Interviewer: A loop glycine stands out at this site, with no side chain to shield its backbone. It belongs to a DUF2336 domain-containing protein from Hyphomicrobiales, and the binder is an antibody Fv, numbered sequentially along each chain.

The target: MAGRLPPDDAEMRAVYDGLIAAGVKPEPAPPPAPLVPASISDRQFAQVLALDDVVTKAEALAWAARGELPQTLKDALTEIPEAEGQRFGAEMMLSAATLYERSHPLVPMLGALLGYDAAALDDLWTRGAAL

The starting design: VH: EVQLVESGGGLVQPGRSLRLSCAASGFTFSVSNMHWVRQVPGKGLEWVSGIRINGKSLGYVKSVKGRFTISRDNAKNSLYLQMNSLRAEDTALYYCVKYKLSDLGVPYLSSWGQGTLVTVSS VL: DIQMTQSPSTLSASVGDRVTITCRASQSIGDNLAWYQQKPGKAPKFLIYKASNLARGTPSRFSGSGDGTEFSLTISSLQPDDFATYYCLEDNLSSMTFGQGTKVEIK

Folding the sequences together gives this model.
């Protein structure tokens, strides 16, 4: 991850292209998969984490209203390495971002700490966007 | 220093239950994902289950689904594995494992306890 | 569930030999493959992430390759410290699958 981040979706495109070049033929077009929202608001993110019991409802309200980070997230930040400024970057994002991009490089790192793999993060964004 | 101390193993008959515990110290347990990994003596490693910081399971290996339950008590810095309907195939050394980010921001199974031996035999 | 198959199960080699261990996934896992080293009585040690990247502290004689379903770990010149059992791991936080292990023994 750090220092070897995936290219801007080039790796995923290469996987798809390799399958096609290898003669893997898709079945007749399946129904489109539901799109994962590209972003959710800071309020939606705080709310969906509270619904998942990652933070309390009181903490989520204070976070959304005044930018007061929940203690759970402050504690989780201490587990992020600082060698390339990742902890400070995550702290700035959690404290100040008004929009959370699913594709942001810090999102998988935070997900790993909170127990959210890629599919669980996609679900989190999908549920958050509906709030 | 991270320390993980497993307990609760022993010799039990098939069909019986055991509860494994893991006492954690030296890190912020409440924000660490935790896992159980087992190893049959002289054989390979098998992931058993993992748990999120909020106490929701991350899932179970197929052979234990419906029989084992992972849980945690963040106030006591403790991880648990309730093992019901034990079978001979569950005989193994059970490790409590912390999942963390490396210096490079890469998640991995970082700290392992010494393991607690579960023997399921008639 | 994804199955991870390692070969060989046991490999006899001498100090200085080049050894290669393979790991095959039952379905594509992209590059989500890690390698761990375990010595008897010790916890597994993290060696390689994302198929080919050395973890900090892994000697440069170790290398990994592969993508999709076929992966390998190579030790270019085997050292006394390298006699151990090696595991590949498909590391997906909510589901993890180890290979059965490859024991590298002194010939």
């Amino acid at each position: 991850m750090a220092g070897r981040l995936p290219p801007d979706d080039a790796e995923m495109r290469a996987v798809y292209d390799g399958l096609i070049a290898a003669g893997v033929k898709p079945e007749p077009a399946p129904p489109p998969a539901p799109l994962v929202p590209a972003s959710i608001s800071d309020r939606q993110f705080a709310q969906v984490l509270a619904l998942d019991d990652v933070v309390t409802k009181a903490e989520a309200l204070a976070w959304a209203a005044r930018g007061e980070l929940p203690q759970t997230l402050k504690d989780a930040l201490t587990e992020i390495p600082e060698a390339e400024g990742q902890r400070f970057g995550a702290e700035m994002m959690l404290s100040a971002a008004t929009l959370y991009e699913r594709s942001h490089p810090l999102v998988p790192m935070l997900g790993a700490l909170l127990g959210y793999d890629a599919a669980a993060l996609d679900d989190l964004w999908t549920r958050g966007a509906a709030l | 220093e991270v320390q993980l101390v497993e307990s609760g193993g022993g010799l039990v008959q098939p069909g019986r239950s055991l509860r494994l515990s893991c006492a954690a110290s030296g890190f912020t347990f409440s924000v660490s994902n935790m896992h159980w990994v087992r190893q049959v003596p002289g054989k390979g490693l098998e992931w058993v289950s993992g748990i999120r910081i909020n106490g929701k399971s991350l899932g179970y290996v197929k052979s234990v689904k419906g029989r084992f339950t992972i849980s945690r008590d963040n106030a006591k810095n403790s991880l648990y594995l309730q093992m019901n309907s034990l079978r001979a195939e569950d005989t193994a050394l059970y490790y409590c494992v912390k999942y963390k980010l490396s210096d490079l921001g890469v998640p991995y199974l970082s700290s392992w306890g010494q393991g607690t031996l579960v023997t399921v035999s008639s | 569930d994804i199955q991870m198959t390692q070969s060989p199960s046991t490999l006899s080699a001498s100090v200085g030999d080049r050894v290669t261990i393979t790991c095959r996934a039952s379905q594509s896992i992209g590059d989500n493959l890690a390698w761990y080293q375990q010595k008897p009585g010790k916890a597994p040690k993290f060696l390689i992430y994302k198929a080919s990247n050395l973890a900090r502290g892994t000697p440069s004689r170790f290398s990994g390759s592969g993508d999709g379903t076929e992966f390998s770990l190579t030790i270019s010149s085997l050292q006394p410290d390298d006699f151990a059992t090696y595991y590949c791991l498909e590391d997906n936080l909510s589901s993890m699958t180890f290979g059965q292990g490859t024991k590298v023994e002194i010939k």

How do they meet?

Designer: Every structure and binding outcome here is computed, and nothing is measured. That glycine is the target's Gly115, and heavy-chain Asn33 and Arg52 hydrogen-bond to its backbone. Nearby, light-chain Leu93 and Ser94 meet the target's Asp117, while the heavy chain's CDR-H1 and CDR-H3 loops lie against helices. Each variant is compared with the parent, the best design so far.

Interviewer: Tell me plainly whether heavy-chain L101R with G105A helps or harms binding.

Designer: The pair is predicted to harm it badly. In the parent, heavy-chain Leu101 rests on the target's Ile80, Pro81, Met109 and Leu113, and Gly105 grazes Pro81 and Met109. The variant has no reliable placement, so its contacts are unknown. A charge on that hydrophobic patch is a plausible cause, though the alanine could contribute.

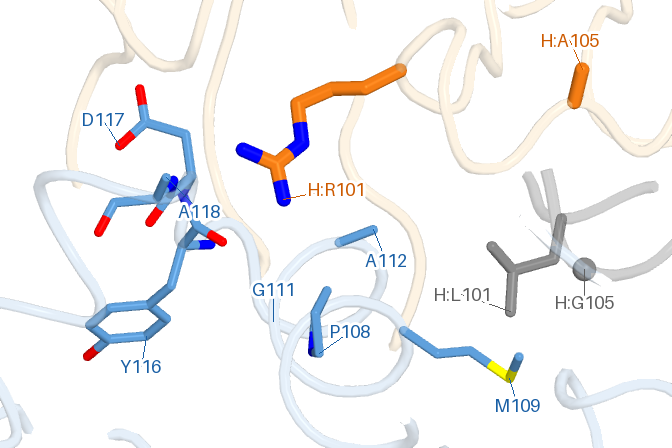
Heavy-chain L101R and G105A laid onto the parent's pose near the target's Met109 and Ala112, with old side chains gray, new ones orange and target residues blue. Here and below, any dashes link polar atoms that lie close in one sampled model; some don't hold up in repeat predictions, and the text doesn't count them.

Interviewer: Could light-chain L93F cost the binder some of its grip?

Designer: Yes, the predicted grip loosens. The leucine in CDR-L3 lies along the target's Gly115, Tyr116 and Asp117. Phenylalanine reaches Ala112 but leaves Gly115, so a flat ring may follow this loop less closely.

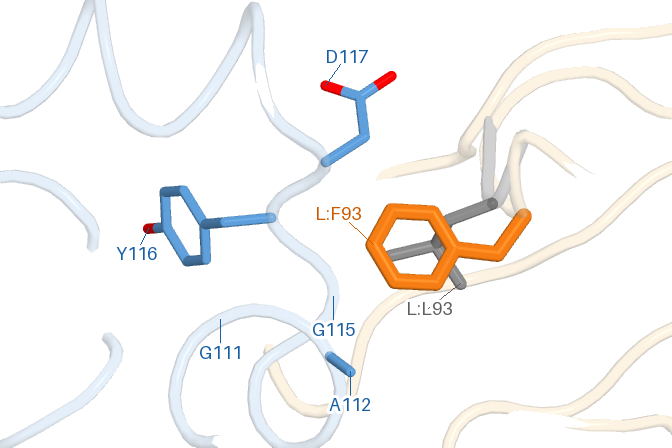
Light-chain L93F beside the target's Ala112, Gly115, Tyr116 and Asp117.

Interviewer: Would you keep the heavy-chain S102F variant or drop it?

Designer: Drop it; predicted binding suffers. The serine only brushes the target's Pro81, and the ring finds no stable partner. Heavy-chain Leu101 also loses Pro81, while light-chain Leu93 trades the target's Gly115 and Tyr116 for Ala112. The bulk seems to unsettle other contacts.

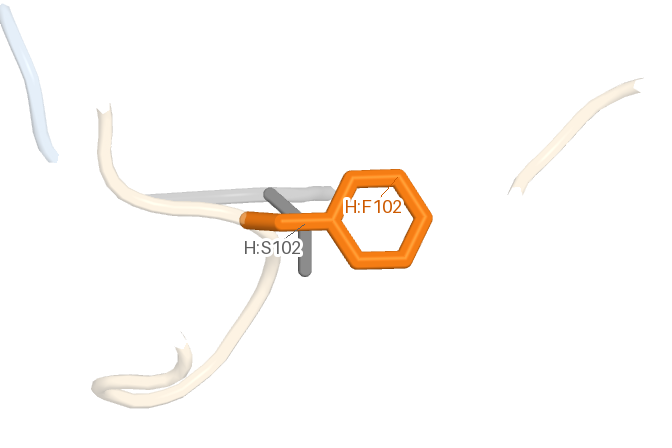
Heavy-chain S102F, with no target residue close enough to be drawn.

Interviewer: True or false: heavy-chain N54F strengthens binding.

Designer: False; modelled binding is essentially unchanged. This CDR-H2 position swaps a hydrogen bond to the backbone of the target's Asp52 for packing on Val54. Heavy-chain Val31 shifts from the target's Thr72 to Glu79, and heavy-chain Arg52 loses Tyr116. Gains and losses apparently cancel, so the parent stays.

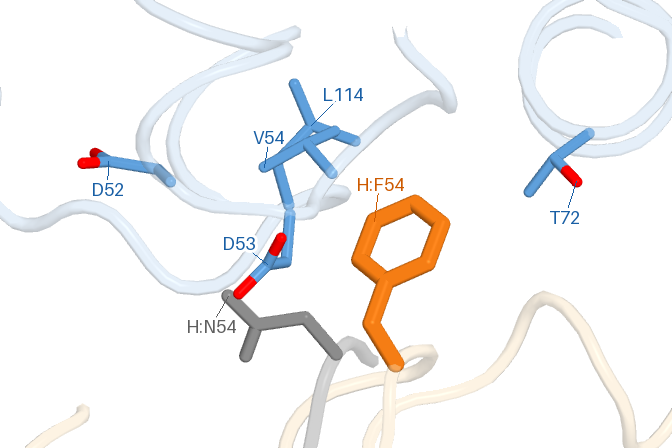
Heavy-chain N54F near the target's Asp52, Asp53 and Val54.

Interviewer: Should heavy-chain D103F with L104M be avoided?

Designer: Yes, binding is expected to drop. The aspartate skims the target's Pro81, Ala83 and Gln86, whereas phenylalanine settles on Pro81 alone. Methionine just reaches Gln86, where leucine has no lasting contact. These CDR-H3 contacts don't explain the decline, and neither edit can be singled out.

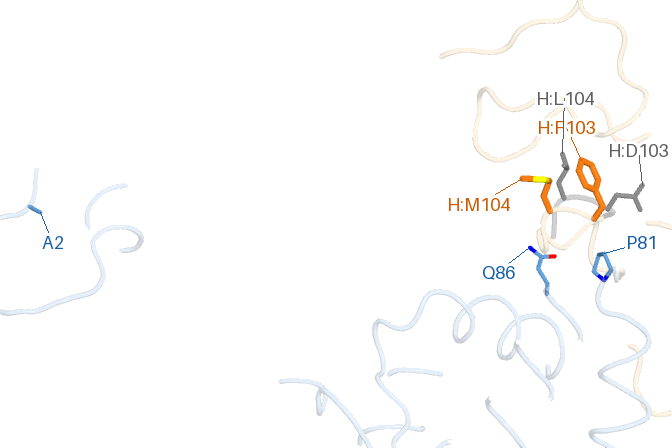
Heavy-chain D103F and L104M near the target's Pro81 and Gln86.

Interviewer: Assume light-chain Y49H and L93I are introduced. Is binding predicted to drop?

Designer: No, it's predicted to rise, and this becomes the parent. Isoleucine keeps the leucine's contacts with the target's Gly115, Tyr116 and Asp117 and adds Ala112. Branching nearer the backbone may suit that surface. Framework position 49 makes no steady target contact as tyrosine or histidine, but an indirect effect is possible, so the credit belongs to the pair.

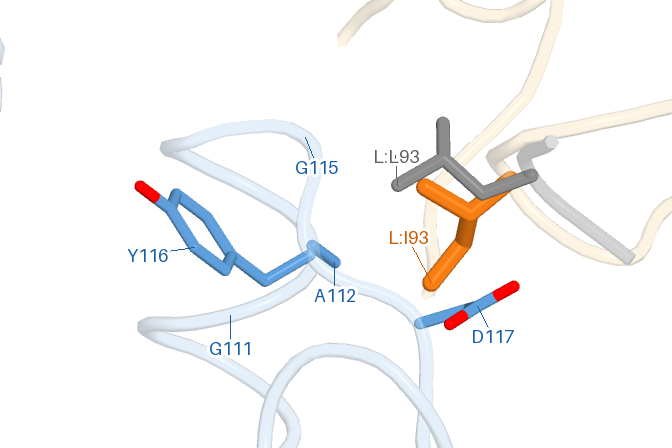
Light-chain L93I beside the target's Ala112, Gly115, Tyr116 and Asp117.

Interviewer: Does heavy-chain N54Y with light-chain I93H help or harm?

Designer: It harms predicted binding. Tyrosine gives up the target's Asp52 and Asp53 for Val54, Thr72 and a hydrogen bond to the Leu114 backbone. Histidine retains only Ala112 of the isoleucine's partners. The pose shifts, and among other changes heavy-chain Lys98 loses its salt bridge with the target's Glu79. Since another ring at heavy-chain 54 is tolerated, I suspect the histidine, but this variant doesn't isolate it.

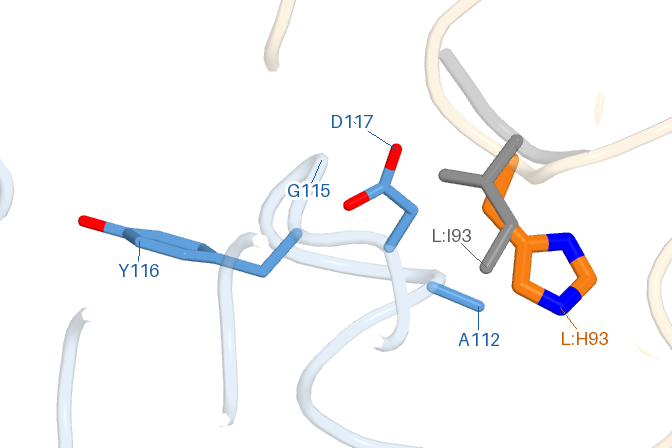
Light-chain I93H near the target's Ala112, Gly115, Tyr116 and Asp117.

Interviewer: Could heavy-chain T28I loosen the binder's hold?

Designer: No, the computed hold tightens, and the edit joins the parent. Both threonine and isoleucine lie against the target's Asp75, so no new partner explains it. Isoleucine keeps the branched shape and offers more hydrocarbon, which may cover that part of the helix better.

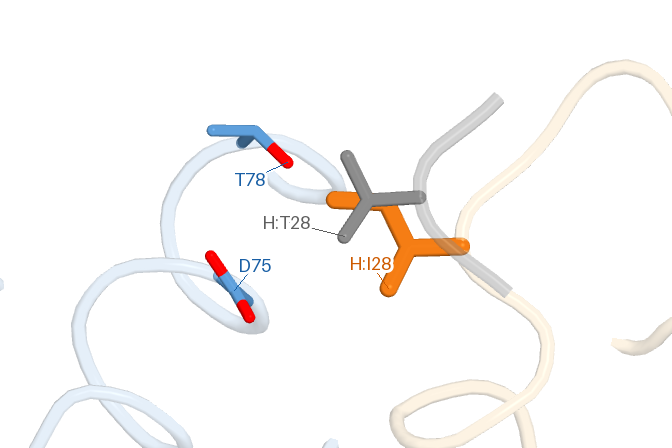
Heavy-chain T28I near the target's Asp75 and Thr78.

Interviewer: Would you keep or drop heavy-chain N33R?

Designer: Drop it; predicted binding suffers severely. In the current parent, the asparagine hydrogen-bonds to the backbone of the target's Ala112 and Leu113. Arginine keeps only the Ala112 bond and leans on Gly115. Heavy-chain Ile53 and Leu58 pick up contacts, but light-chain Ile93 loses the target's Tyr116. A short amide probably fits this backbone in a way that a long, charged side chain cannot.

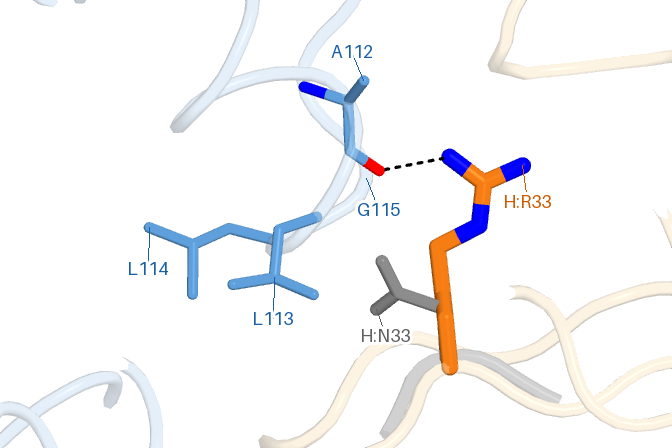
Heavy-chain N33R against the target's Ala112, Leu113, Leu114 and Gly115.

Interviewer: True or false: heavy-chain D103E improves binding.

Designer: False; predicted binding hardly moves, and the parent stands. The aspartate now touches the target's Ala83 and hydrogen-bonds through its own backbone to Gln86. Glutamate loses Ala83 but keeps the bond and the charge, which may be why the extra length matters little.

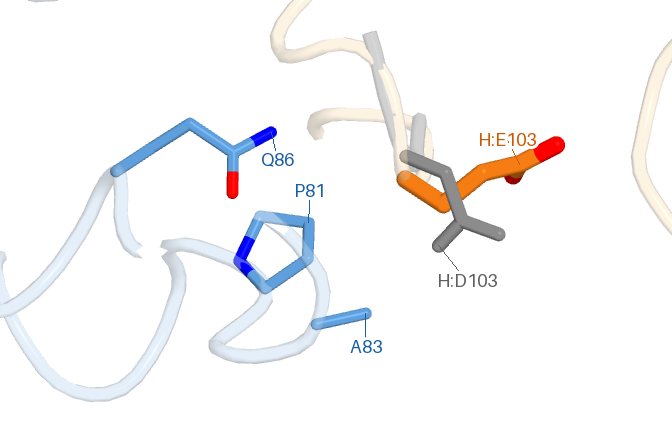
Heavy-chain D103E near the target's Pro81, Ala83 and Gln86.

Interviewer: Should heavy-chain S102M be avoided?

Designer: Yes, modelled binding falls sharply. Like serine, methionine only grazes the target's Pro81. Heavy-chain Leu101 gains the target's Ala112, but heavy-chain Asp103 loses its backbone bond to Gln86. Taken with the phenylalanine result, this suggests that a small residue here preserves the shape of CDR-H3.

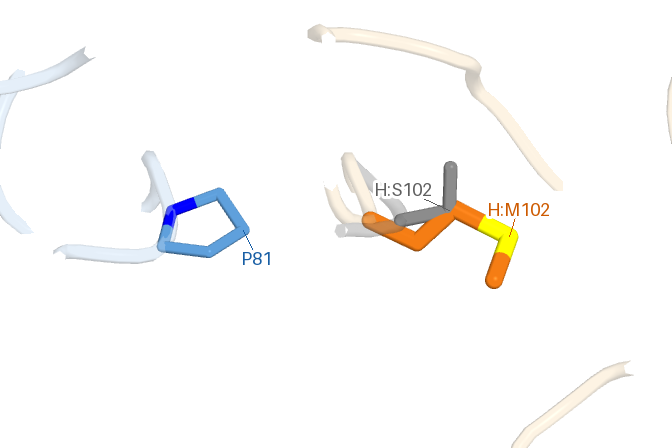
Heavy-chain S102M near the target's Pro81.

Interviewer: Suppose heavy-chain V31W goes in. Is binding predicted to drop?

Designer: Yes, it's predicted to drop steeply. Valine sits on the target's Thr72, Asp75 and Ala76. Tryptophan leaves Asp75, keeps the other two, hydrogen-bonds to Thr72 and spreads to Val54, Val55, Leu73, Leu113 and Leu114. That broader contact doesn't account for the loss. The ring may be wedged where there is too little room.

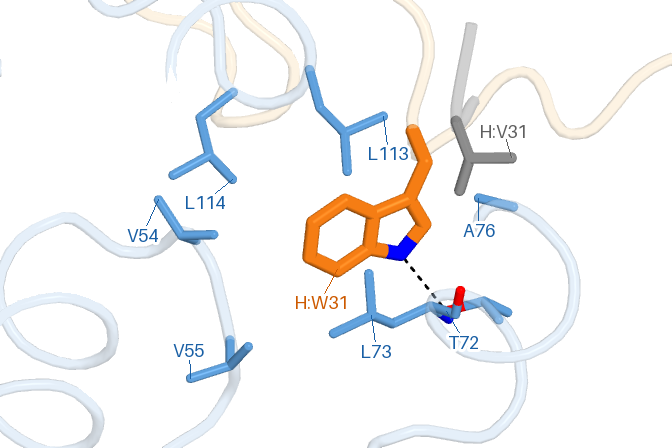
Heavy-chain V31W among the target's Val54, Thr72, Ala76, Leu113 and Leu114.

Interviewer: Tell me whether heavy-chain L104D with light-chain M96A helps or harms.

Designer: It harms, by prediction. Heavy-chain 104 barely reaches the target's Gln86 before or after, and light-chain 96 has no consistent target contact either way. Light-chain Asn92 even gains a hydrogen bond to the target's Asp117. The contacts leave the decline unexplained, though either edit might remove support within the antibody.

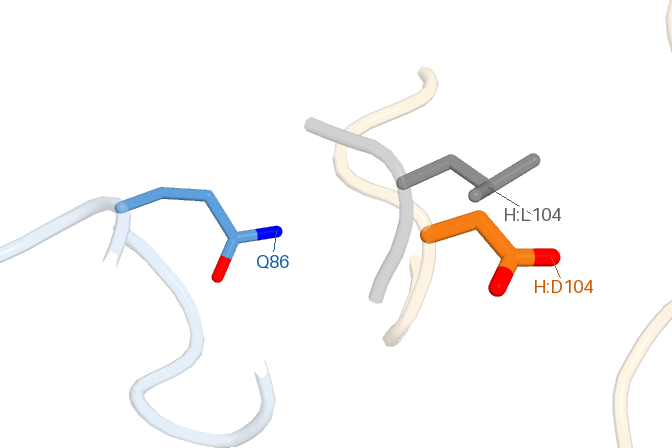
Heavy-chain L104D near the target's Gln86.

Interviewer: Could heavy-chain L101P with P107G cost some grip?

Designer: Yes, the grip is expected to weaken. At heavy-chain 101, proline leaves the target's Ile80, Pro81 and Met109 for Glu79, Ala112 and Leu113. At 107, glycine scarcely reaches the Ala112 that the original proline rests on. Heavy-chain Asn33 also loses its bond to the target's Leu113. Removing one proline and adding another probably reshapes the loop, and either edit could be responsible.

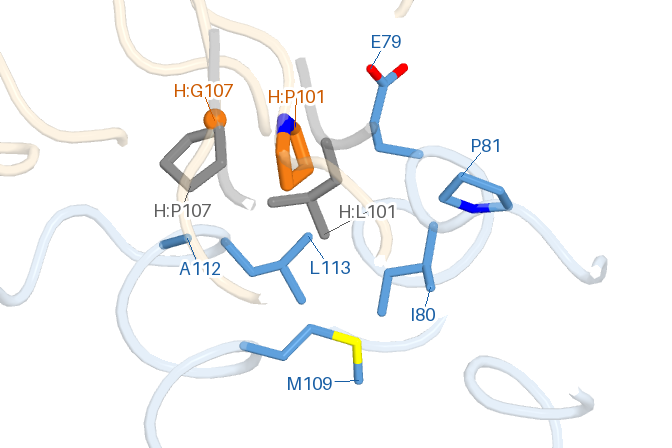
Heavy-chain L101P and P107G near the target's Ile80, Pro81, Met109 and Ala112.

Interviewer: Keep or drop light-chain I93P?

Designer: Drop it; computed binding weakens. Isoleucine spans the target's Ala112, Gly115, Tyr116 and Asp117, while proline touches only Asp117. Its side chain curls back onto the backbone and seems to lack the reach.

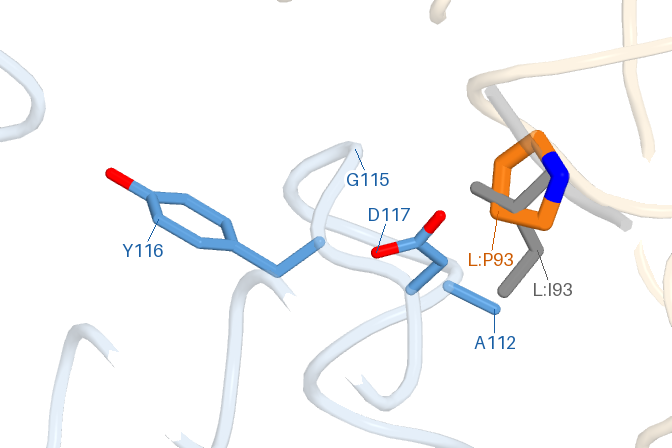
Light-chain I93P near the target's Ala112, Gly115, Tyr116 and Asp117.

Interviewer: Which design comes out best overall?

Designer: The one carrying heavy-chain T28I with light-chain Y49H and L93I. It is predicted to bind far better than the starting design, with a confidently modelled interface.

Its sequence: VH: EVQLVESGGGLVQPGRSLRLSCAASGFIFSVSNMHWVRQVPGKGLEWVSGIRINGKSLGYVKSVKGRFTISRDNAKNSLYLQMNSLRAEDTALYYCVKYKLSDLGVPYLSSWGQGTLVTVSS VL: DIQMTQSPSTLSASVGDRVTITCRASQSIGDNLAWYQQKPGKAPKFLIHKASNLARGTPSRFSGSGDGTEFSLTISSLQPDDFATYYCLEDNISSMTFGQGTKVEIK

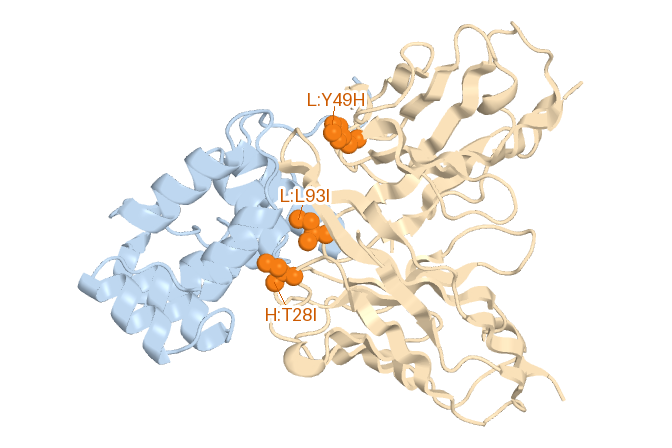
The whole final complex, with the target pale blue, the binder pale orange and side chains that differ from the start as orange spheres.

Interviewer: So what does this target want from a binder?

Designer: The predictions favor a close fit around the target's Ala112 to Asp117. Heavy-chain Asn33 supplies a short amide for the backbone there, and light-chain Ile93, introduced together with His49, supplies a branched hydrophobic side chain. Heavy-chain Arg52 and light-chain Ser94 add hydrogen bonds, and heavy-chain Lys98 pairs with the target's Glu79, though no variant edits those three.

Along the target's Thr72 to Ala76 helix, they favor compact, branched residues: heavy-chain Ile28 and Val31. In CDR-H3, they favor keeping Leu101 on the hydrophobic patch, a small serine at 102 and Pro107 against the target's Ala112, although 101 and 107 change only in paired edits. Heavy-chain 54 tolerates phenylalanine, and 103 takes either acid.

They disfavor tryptophan at heavy-chain 31, arginine at 33, bulk at 102, and phenylalanine or proline at light-chain 93. On this surface, touching more of the target does not by itself improve predicted binding.